Researcher: The site on this eukaryotic peptidyl-prolyl cis-trans isomerase mixes greasy side chains with charged and polar loops. How can a small helical binder cover the first without stranding the second?

The target is: MTQVRAAHLLIKHTGSRNPVSRRTGEQVTLSPEQARQELESYQHRIIAEGLDEAFPKYATSRSDCGSFSNQGDLGFFGPGQMQRPFEEAAFALQPGEMSGIVSSDSGVHLIYRIA

The 65-residue starting binder is: EDIVEKLRRLIKSVDDKEVRRKMRRVLRKIKRILRKLKRSGSEEDEAEFERLKNEFMIIYYGYDI

Computed backbone of the complex, before any changes:
Amino acid sequence: MTQVRAAHLLIKHTGSRNPVSRRTGEQVTLSPEQARQELESYQHRIIAEGLDEAFPKYATSRSDCGSFSNQGDLGFFGPGQMQRPFEEAAFALQPGEMSGIVSSDSGVHLIYRIA
Amino acid sequence: EDIVEKLRRLIKSVDDKEVRRKMRRVLRKIKRILRKLKRSGSEEDEAEFERLKNEFMIIYYGYDI
């Protein structure tokens, strides 16, 4: 079965399935639109600074997913294991590529394919 | 801290009964392979341990990020 290894930077918002940041332990307060806007600013910073160095830095400092403590790295996963919008975006990338902004029930993501 | 205790805490944080059941199933396999590794582990056993950890975490991330 084909697998990919990907990392992500997640910003949660008030519409998220679990609106508590795994990084801070606090309930999130951003609206969906505010979360998207903030993630766009990170997207621009990551592109400007260089994906390989900036993505793990910002995933560590900002992501609301528990993977923040591992530079956003989720490990290997195959079809059917992640939410569909996330899976589709991750499988569409080549190693070393970053997605645009992806929305799922968890929040808004930037996805970086490691392998 | 003990890897088994860390994984038990993650299970407790999940409020979906079916997801918890899946996670517990994988944790049982992790406990079994850890016993093998402590006694006389092989490269095959170490690889299986890593695979099981990945399987556990993917169930968790697929449910509750």
């Amino acid at each position: 079965m084909t697998q990919v290894r990907a990392a992500h930077l997640l910003i949660k918002h008030t519409g998220s399935r679990n609106p508590v940041s795994r990084r801070t332990g606090e309930q999130v307060t951003l609206s969906p639109e505010q979360a998207r806007q903030e993630l766009e600013s990170y997207q621009h910073r990551i592109i400007a600074e260089g994906l390989d160095e900036a993505f793990p830095k910002y995933a560590t400092s900002r992501s609301d997913c528990g993977s923040f403590s591992n530079q956003g790295d989720l490990g290997f996963f195959g079809p059917g294991q992640m939410q569909r919008p996330f899976e589709e975006a991750a499988f569409a990338l080549q190693p070393g590529e970053m997605s645009g902004i992806v929305s799922s029930d968890s929040g808004v993501h930037l996805i970086y394919r490691i392998a | 801290e003990d890897i088994v205790e860390k994984l038990r805490r993650l299970i407790k944080s999940v409020d979906d009964k079916e997801v918890r059941r899946k996670m517990r199933r994988v944790l049982r396999k992790i406990k079994r392979i850890l016993r093998k590794l402590k006694r006389s582990g092989s490269e095959e056993d170490e690889a299986e341990f890593e695979r099981l950890k990945n399987e556990f975490m993917i169930i968790y991330y697929g449910y509750d990020i």

Modeller: It begins by laying its third helix and tail across the site. Every structure and outcome here is a model's prediction, plausible but untested by measurement.

Researcher: Take Gly62Leu. In that helix, the glycine only grazes the target's Arg17, Gln81, Met82 and Gln83.

Modeller: The edit is expected to reduce affinity. No reliable pose emerges, perhaps because leucine is too bulky for the gap.

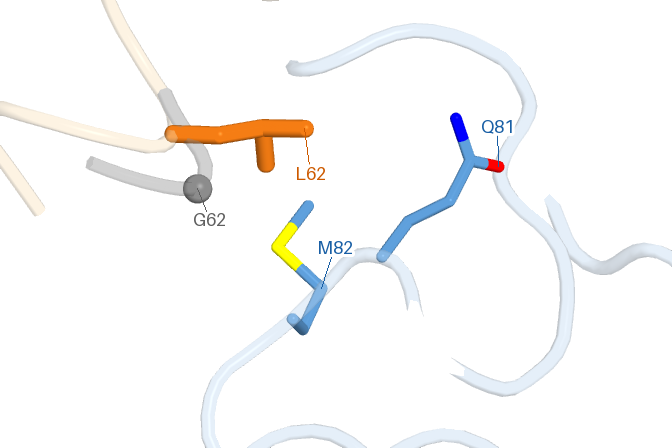
Gly62Leu near the target's Gln81 and Met82, with the old side chain gray, the new one orange and target residues blue. The close-ups each come from a single predicted structure, whose polar contacts are dashed; the text follows the consensus of the predictions, so the two can differ.

Researcher: What about Tyr61Leu/Gly62Ser? Tyr61, also in the third helix, rests against the target's Cys65, Ser67, Leu74 and Met82.

Modeller: Predicted affinity falls, and the pose is uncertain. Losing the broad ring may matter, but serine could contribute too.

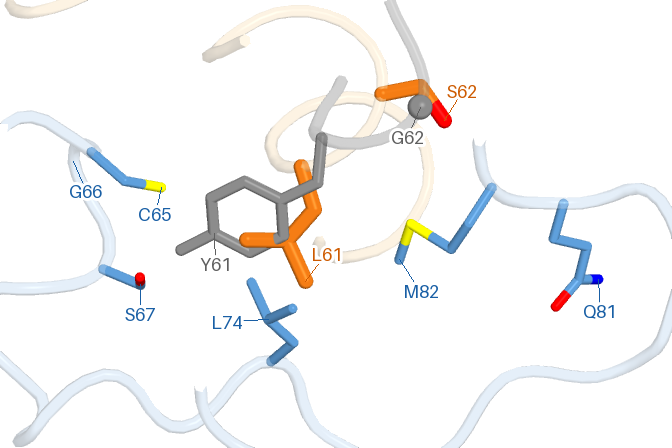
Tyr61Leu/Gly62Ser with the target's Cys65, Ser67, Leu74 and Met82.

Researcher: And Ile58Val? A turn earlier, the isoleucine meets the target's Phe76, Phe77 and Gln81.

Modeller: This is expected to enhance affinity, so it becomes the template. Valine keeps the Phe77 and Gln81 contacts but leaves Phe76. Being shorter yet still nonpolar, it may let the helix sit more comfortably.

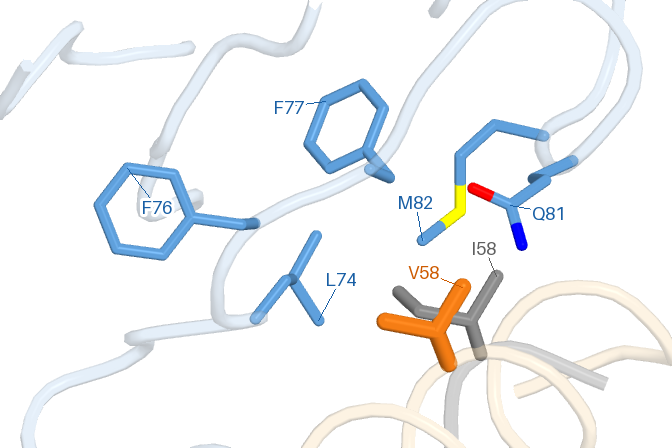
Ile58Val beside the target's Phe76, Phe77 and Gln81.

Researcher: How does Asn54Asp/Val58Ile/Tyr61His fare? Asn54, in the same helix, touches the target's Phe76 and hydrogen-bonds to its backbone. Val58 and Tyr61 supply packing.

Modeller: A large loss of affinity is expected, with no dependable pose. The variant adds charge, undoes the valine and shrinks the ring, so blame cannot be assigned.

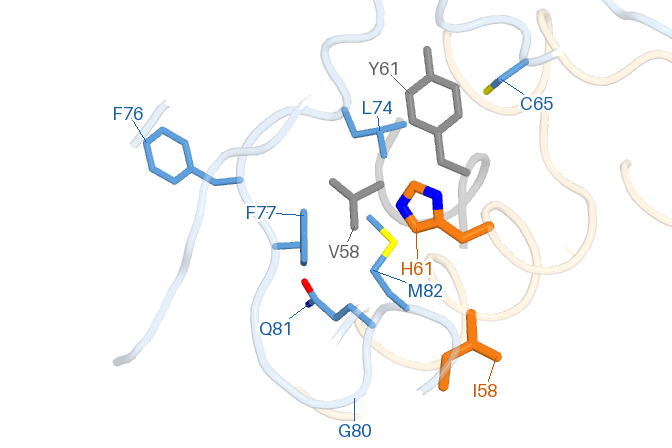
Tyr61His and Val58Ile with the target's Cys65, Leu74, Phe77 and Gln81.

Researcher: Consider Asn54Tyr/Asp64Tyr/Ile65Glu. Besides Asn54's backbone bond, the binder's Asp64 now skims the target's Arg17, Asn18 and Arg22, while the terminal Ile65 lies against the target's His8, Leu10 and Cys65.

Modeller: These edits are expected to reduce affinity sharply, and the binder finds no convincing placement. Putting glutamate in a largely nonpolar spot is one possible cause.

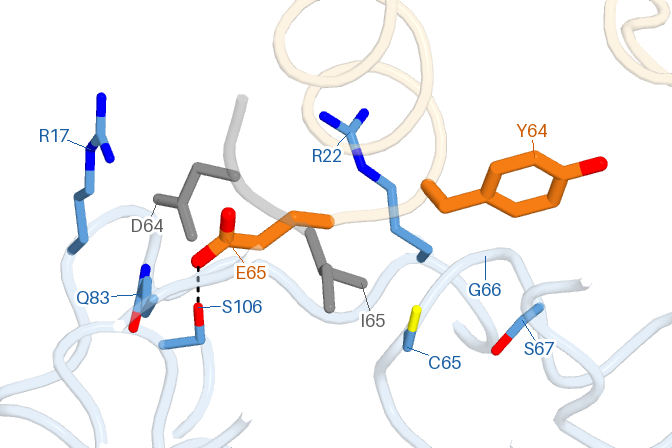
Ile65Glu and Asp64Tyr near the target's Arg17, Arg22, Cys65 and Ser106.

Researcher: Asn54Phe/Tyr61Phe? Asn54 bonds to the target's Phe76, and Tyr61 covers the target's Cys65, Gly66, Ser67 and Leu74.

Modeller: Modelled affinity drops steeply, with no trustworthy pose. Both side chains lose their hydrogen-bonding groups, and either loss could matter.

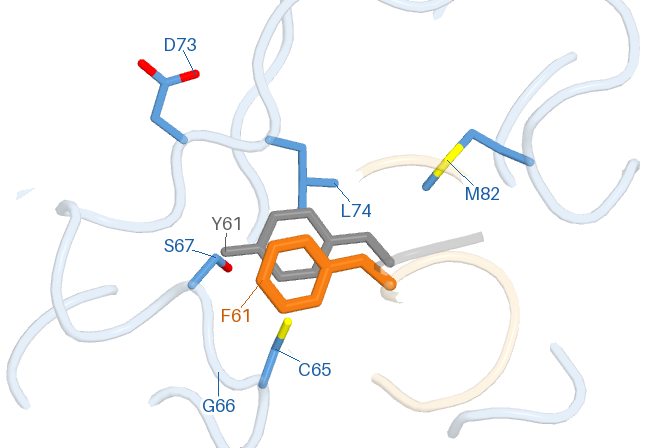
Tyr61Phe with the target's Cys65, Gly66, Ser67 and Leu74.

Researcher: What of Val58Thr/Tyr60Phe/Asp64Gly? Val58 contacts the target's Phe77 and Gln81, while the helix's Tyr60 and Asp64 brush the target's Arg22.

Modeller: Much weaker binding is expected, and the placement is unresolved. Threonine brings polarity to a greasy contact and glycine may loosen the helix end, though neither is isolated.

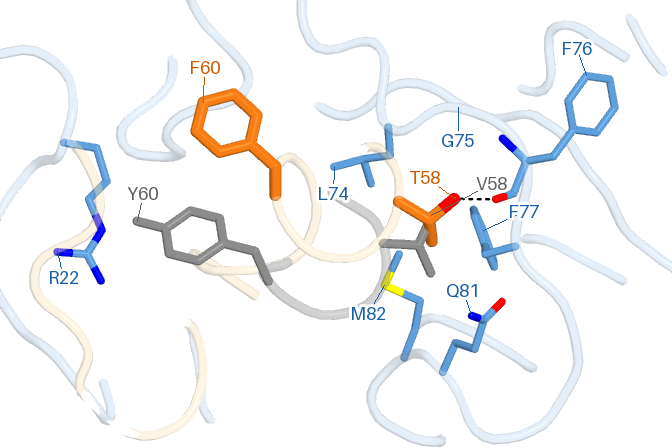
Val58Thr and Tyr60Phe with the target's Arg22, Phe77 and Gln81.

Researcher: Then Tyr60Phe alone, given that light contact with the target's Arg22?

Modeller: Affinity is expected to stay about the same, and the template is kept. Phenylalanine settles against Arg22, so the hydroxyl seems dispensable. That points to the other edits in the previous variant.

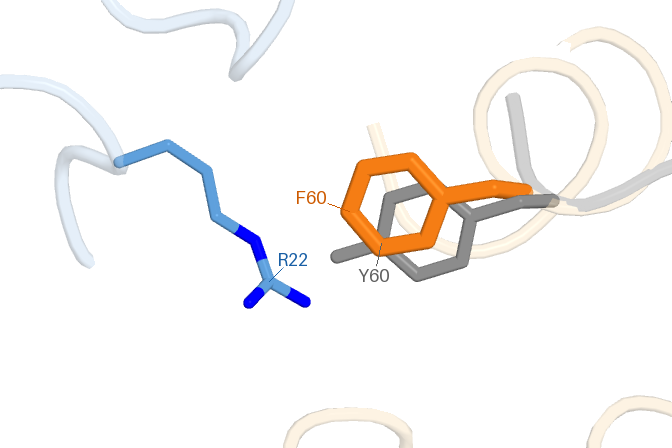
Tyr60Phe beside the target's Arg22.

Researcher: And Val58Asp, where valine meets the target's Phe77 and Gln81?

Modeller: It is expected to reduce affinity greatly. No credible pose forms, probably because a carboxylate gives up water poorly beside an aromatic ring.

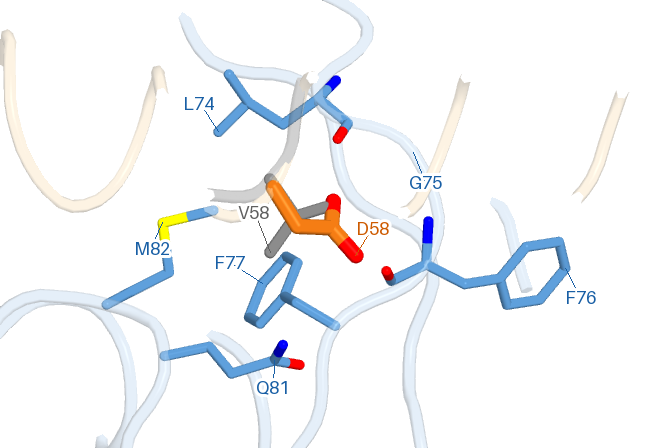
Val58Asp, laid onto the earlier design's pose, near the target's Phe77 and Gln81.

Researcher: What does Asn54Asp do by itself, at the bond to the target's Phe76 backbone?

Modeller: Expected affinity declines, and the pose becomes doubtful. Aspartate matches asparagine's shape but cannot donate a side-chain hydrogen bond, which this contact may need.

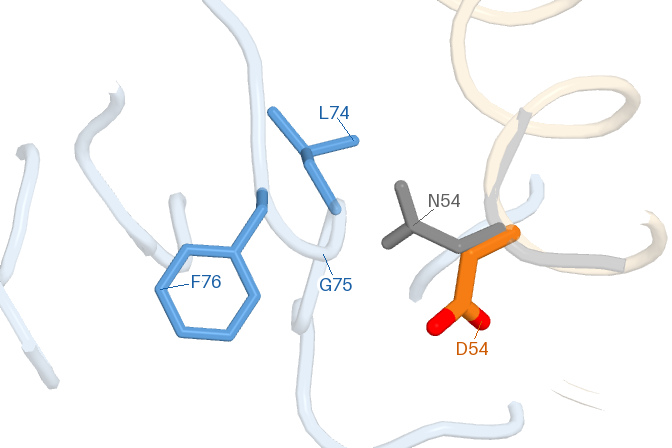
Asn54Asp beside the target's Leu74, Gly75 and Phe76.

Researcher: Take Asn54Asp/Asp64Pro, which also replaces the aspartate skirting the target's Arg17, Asn18 and Arg22.

Modeller: The predicted loss is large, more than for Asn54Asp alone, again without a reliable pose. Proline removes both a charge and a backbone NH, and may distort the helix end.

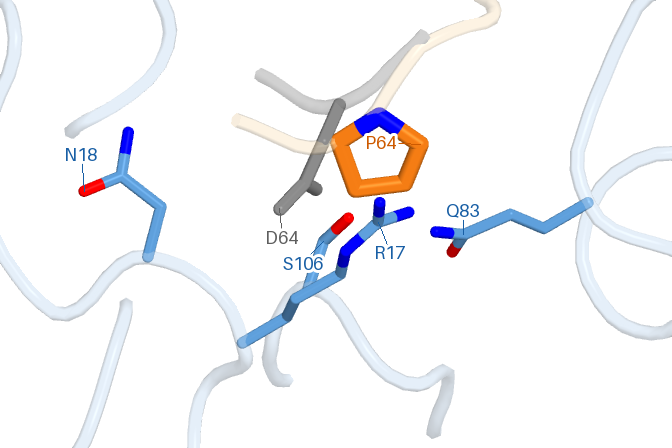
Asp64Pro, laid onto the earlier design's pose, near the target's Arg17, Asn18 and Ser106.

Researcher: How about Gly62Ala/Ile65Val? Gly62 hardly reaches the target's Gln81 and Met82. Ile65 contacts the target's His8, Leu10 and Cys65, with a backbone bond to its Lys12.

Modeller: The pair is expected to enhance affinity greatly and becomes the template. Ala62 touches the target's Met82 and bonds through its backbone to Arg17. Val65 shifts into the pocket of the target's His8, Leu74, Met82 and Phe86, its backbone bonding to Ser104 and Ser106. Alanine may steady the helix while valine reseats the tail, but their shares cannot be separated.

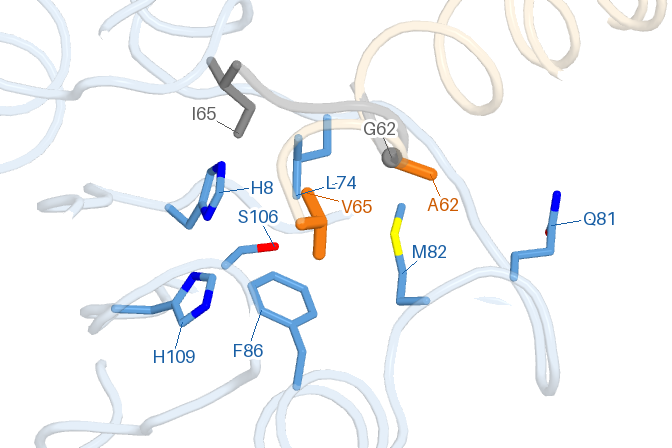
Ile65Val and Gly62Ala with the target's His8, Leu74, Met82 and Phe86, the old binder laid onto the new pose.

Researcher: Leu37Val/Tyr60Phe/Val65Ile? Leu37, in the second helix, has no lasting target contact, Tyr60 now grazes the target's Gly66, and Val65 occupies that pocket.

Modeller: Lower affinity is expected. Val37 makes no steady contact either, and Phe60 meets the target's Arg22. Ile65 reaches the target's His109 but loses Leu74 and the Ser104 bond, suggesting a less well seated tail.

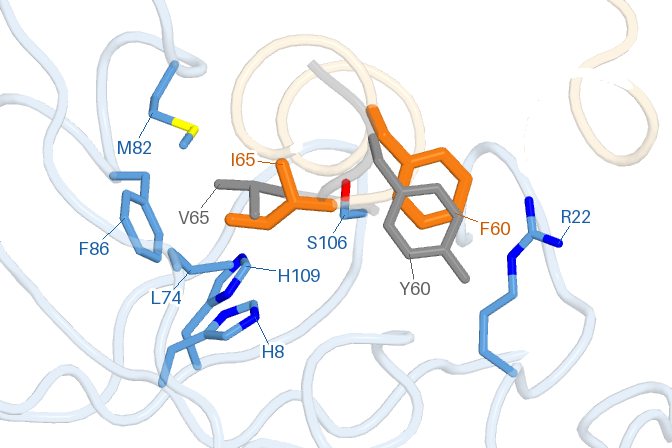
Val65Ile and Tyr60Phe with the target's His8, Arg22, Met82, Phe86 and His109.

Researcher: And just Tyr60Phe/Val65Ile, at those same Gly66 and pocket contacts on the target?

Modeller: This too is expected to reduce affinity, so the loss does not require Leu37Val. Ile65 gives up the target's Met82, Phe86 and Ser104. Since Tyr60Phe was neutral earlier, isoleucine's extra bulk is the likelier cause in this setting.

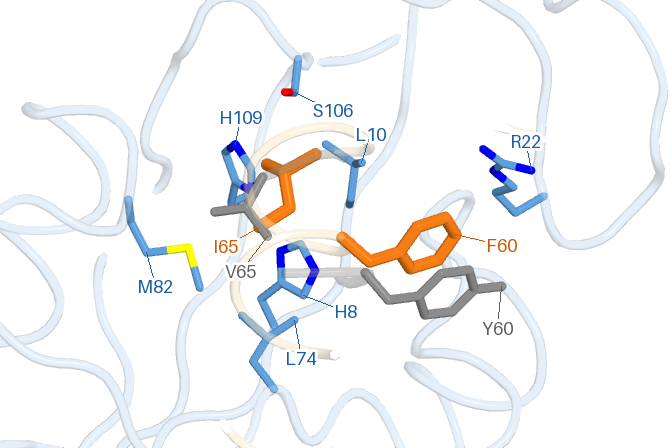
Val65Ile and Tyr60Phe with the target's His8, Arg22, Leu74 and His109.

Researcher: What about Asp64Lys? The binder's aspartate now forms salt bridges with the target's Lys12 and Arg22.

Modeller: Expected affinity plunges. The salt bridges vanish, lysine sits close to the like-charged Arg22, and the binder's Ala62 and Tyr63 lose their backbone bonds to the target's Arg17. Repulsion probably displaces the helix end.

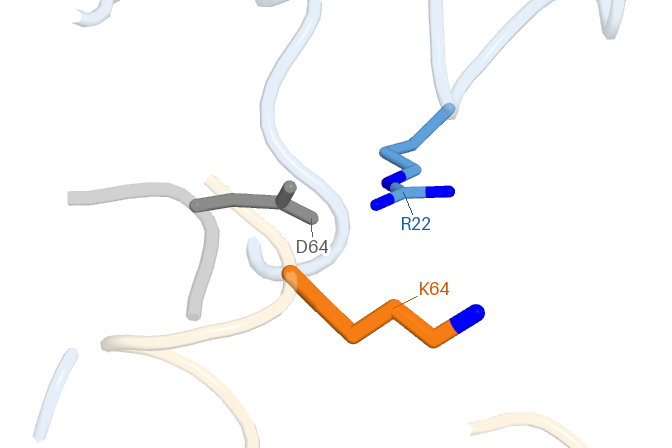
Asp64Lys beside the target's Arg22, with the old binder laid onto the new pose.

Researcher: Consider Tyr60Phe/Tyr63Gln/Val65Ile. Tyr60 and Val65 sit as before, and Tyr63, near the helix end, leans on the target's Asn18 and bonds through its backbone to Arg17.

Modeller: This variant is expected to enhance affinity greatly and becomes the template. Gln63's backbone bonds to the target's Arg17, Asn18 and Ser106, Ile65 keeps all of valine's pocket contacts, and Phe60 and the first helix's Ser13 engage the target's Arg22. The other two edits were unfavorable without Tyr63Gln, so glutamine makes the difference here. Its bonds come from the backbone, so shedding the ring may simply let the chain nestle closer.

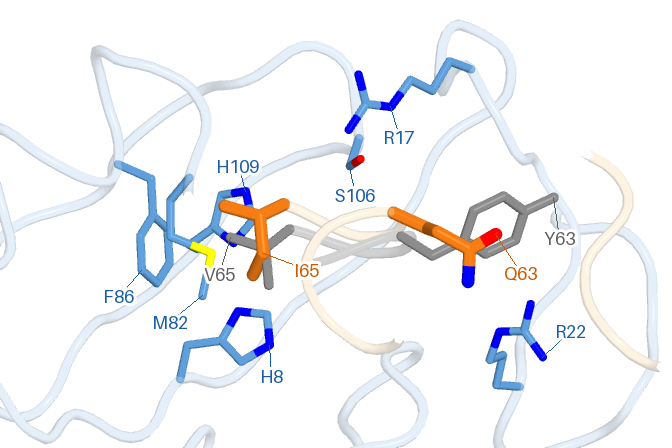
Val65Ile and Tyr63Gln with the target's His8, Arg17, Met82, Phe86 and Ser106.

Researcher: Which design comes out best overall?

Modeller: That last template, with a confidently modelled interface and much higher expected affinity than the start. Its net edits are Ile58Val/Tyr60Phe/Gly62Ala/Tyr63Gln.

Its sequence is: EDIVEKLRRLIKSVDDKEVRRKMRRVLRKIKRILRKLKRSGSEEDEAEFERLKNEFMVIFYAQDI

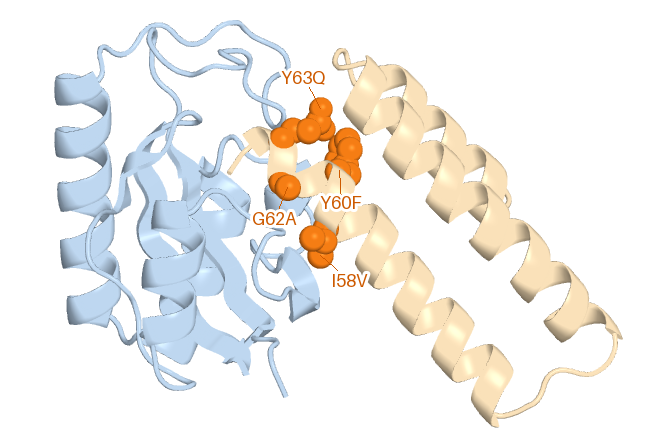
The final complex, with the target pale blue, the binder pale orange and side chains that differ from the start as orange spheres.

Researcher: So what does this target want from a binder?

Modeller: The predictions favor a hydrogen-bond donor at binder position 54 for the target's Phe76 backbone, a compact nonpolar residue at 58 against Phe77, and an acid at 64 between the target's Lys12 and Arg22. Position 60 accepts either tyrosine or phenylalanine. Tyr61 is worth keeping, though it was never changed alone.

At the helix end, they favor a small residue at 62 and glutamine at 63, with the backbone exposed to the target's polar loops. Position 65 suits a branched nonpolar residue in the His8, Leu74, Met82 and Phe86 pocket: valine alongside the binder's Tyr63, or isoleucine alongside Gln63. They disfavor aspartate at 54 or 58, bulk at 62, and lysine or proline at 64.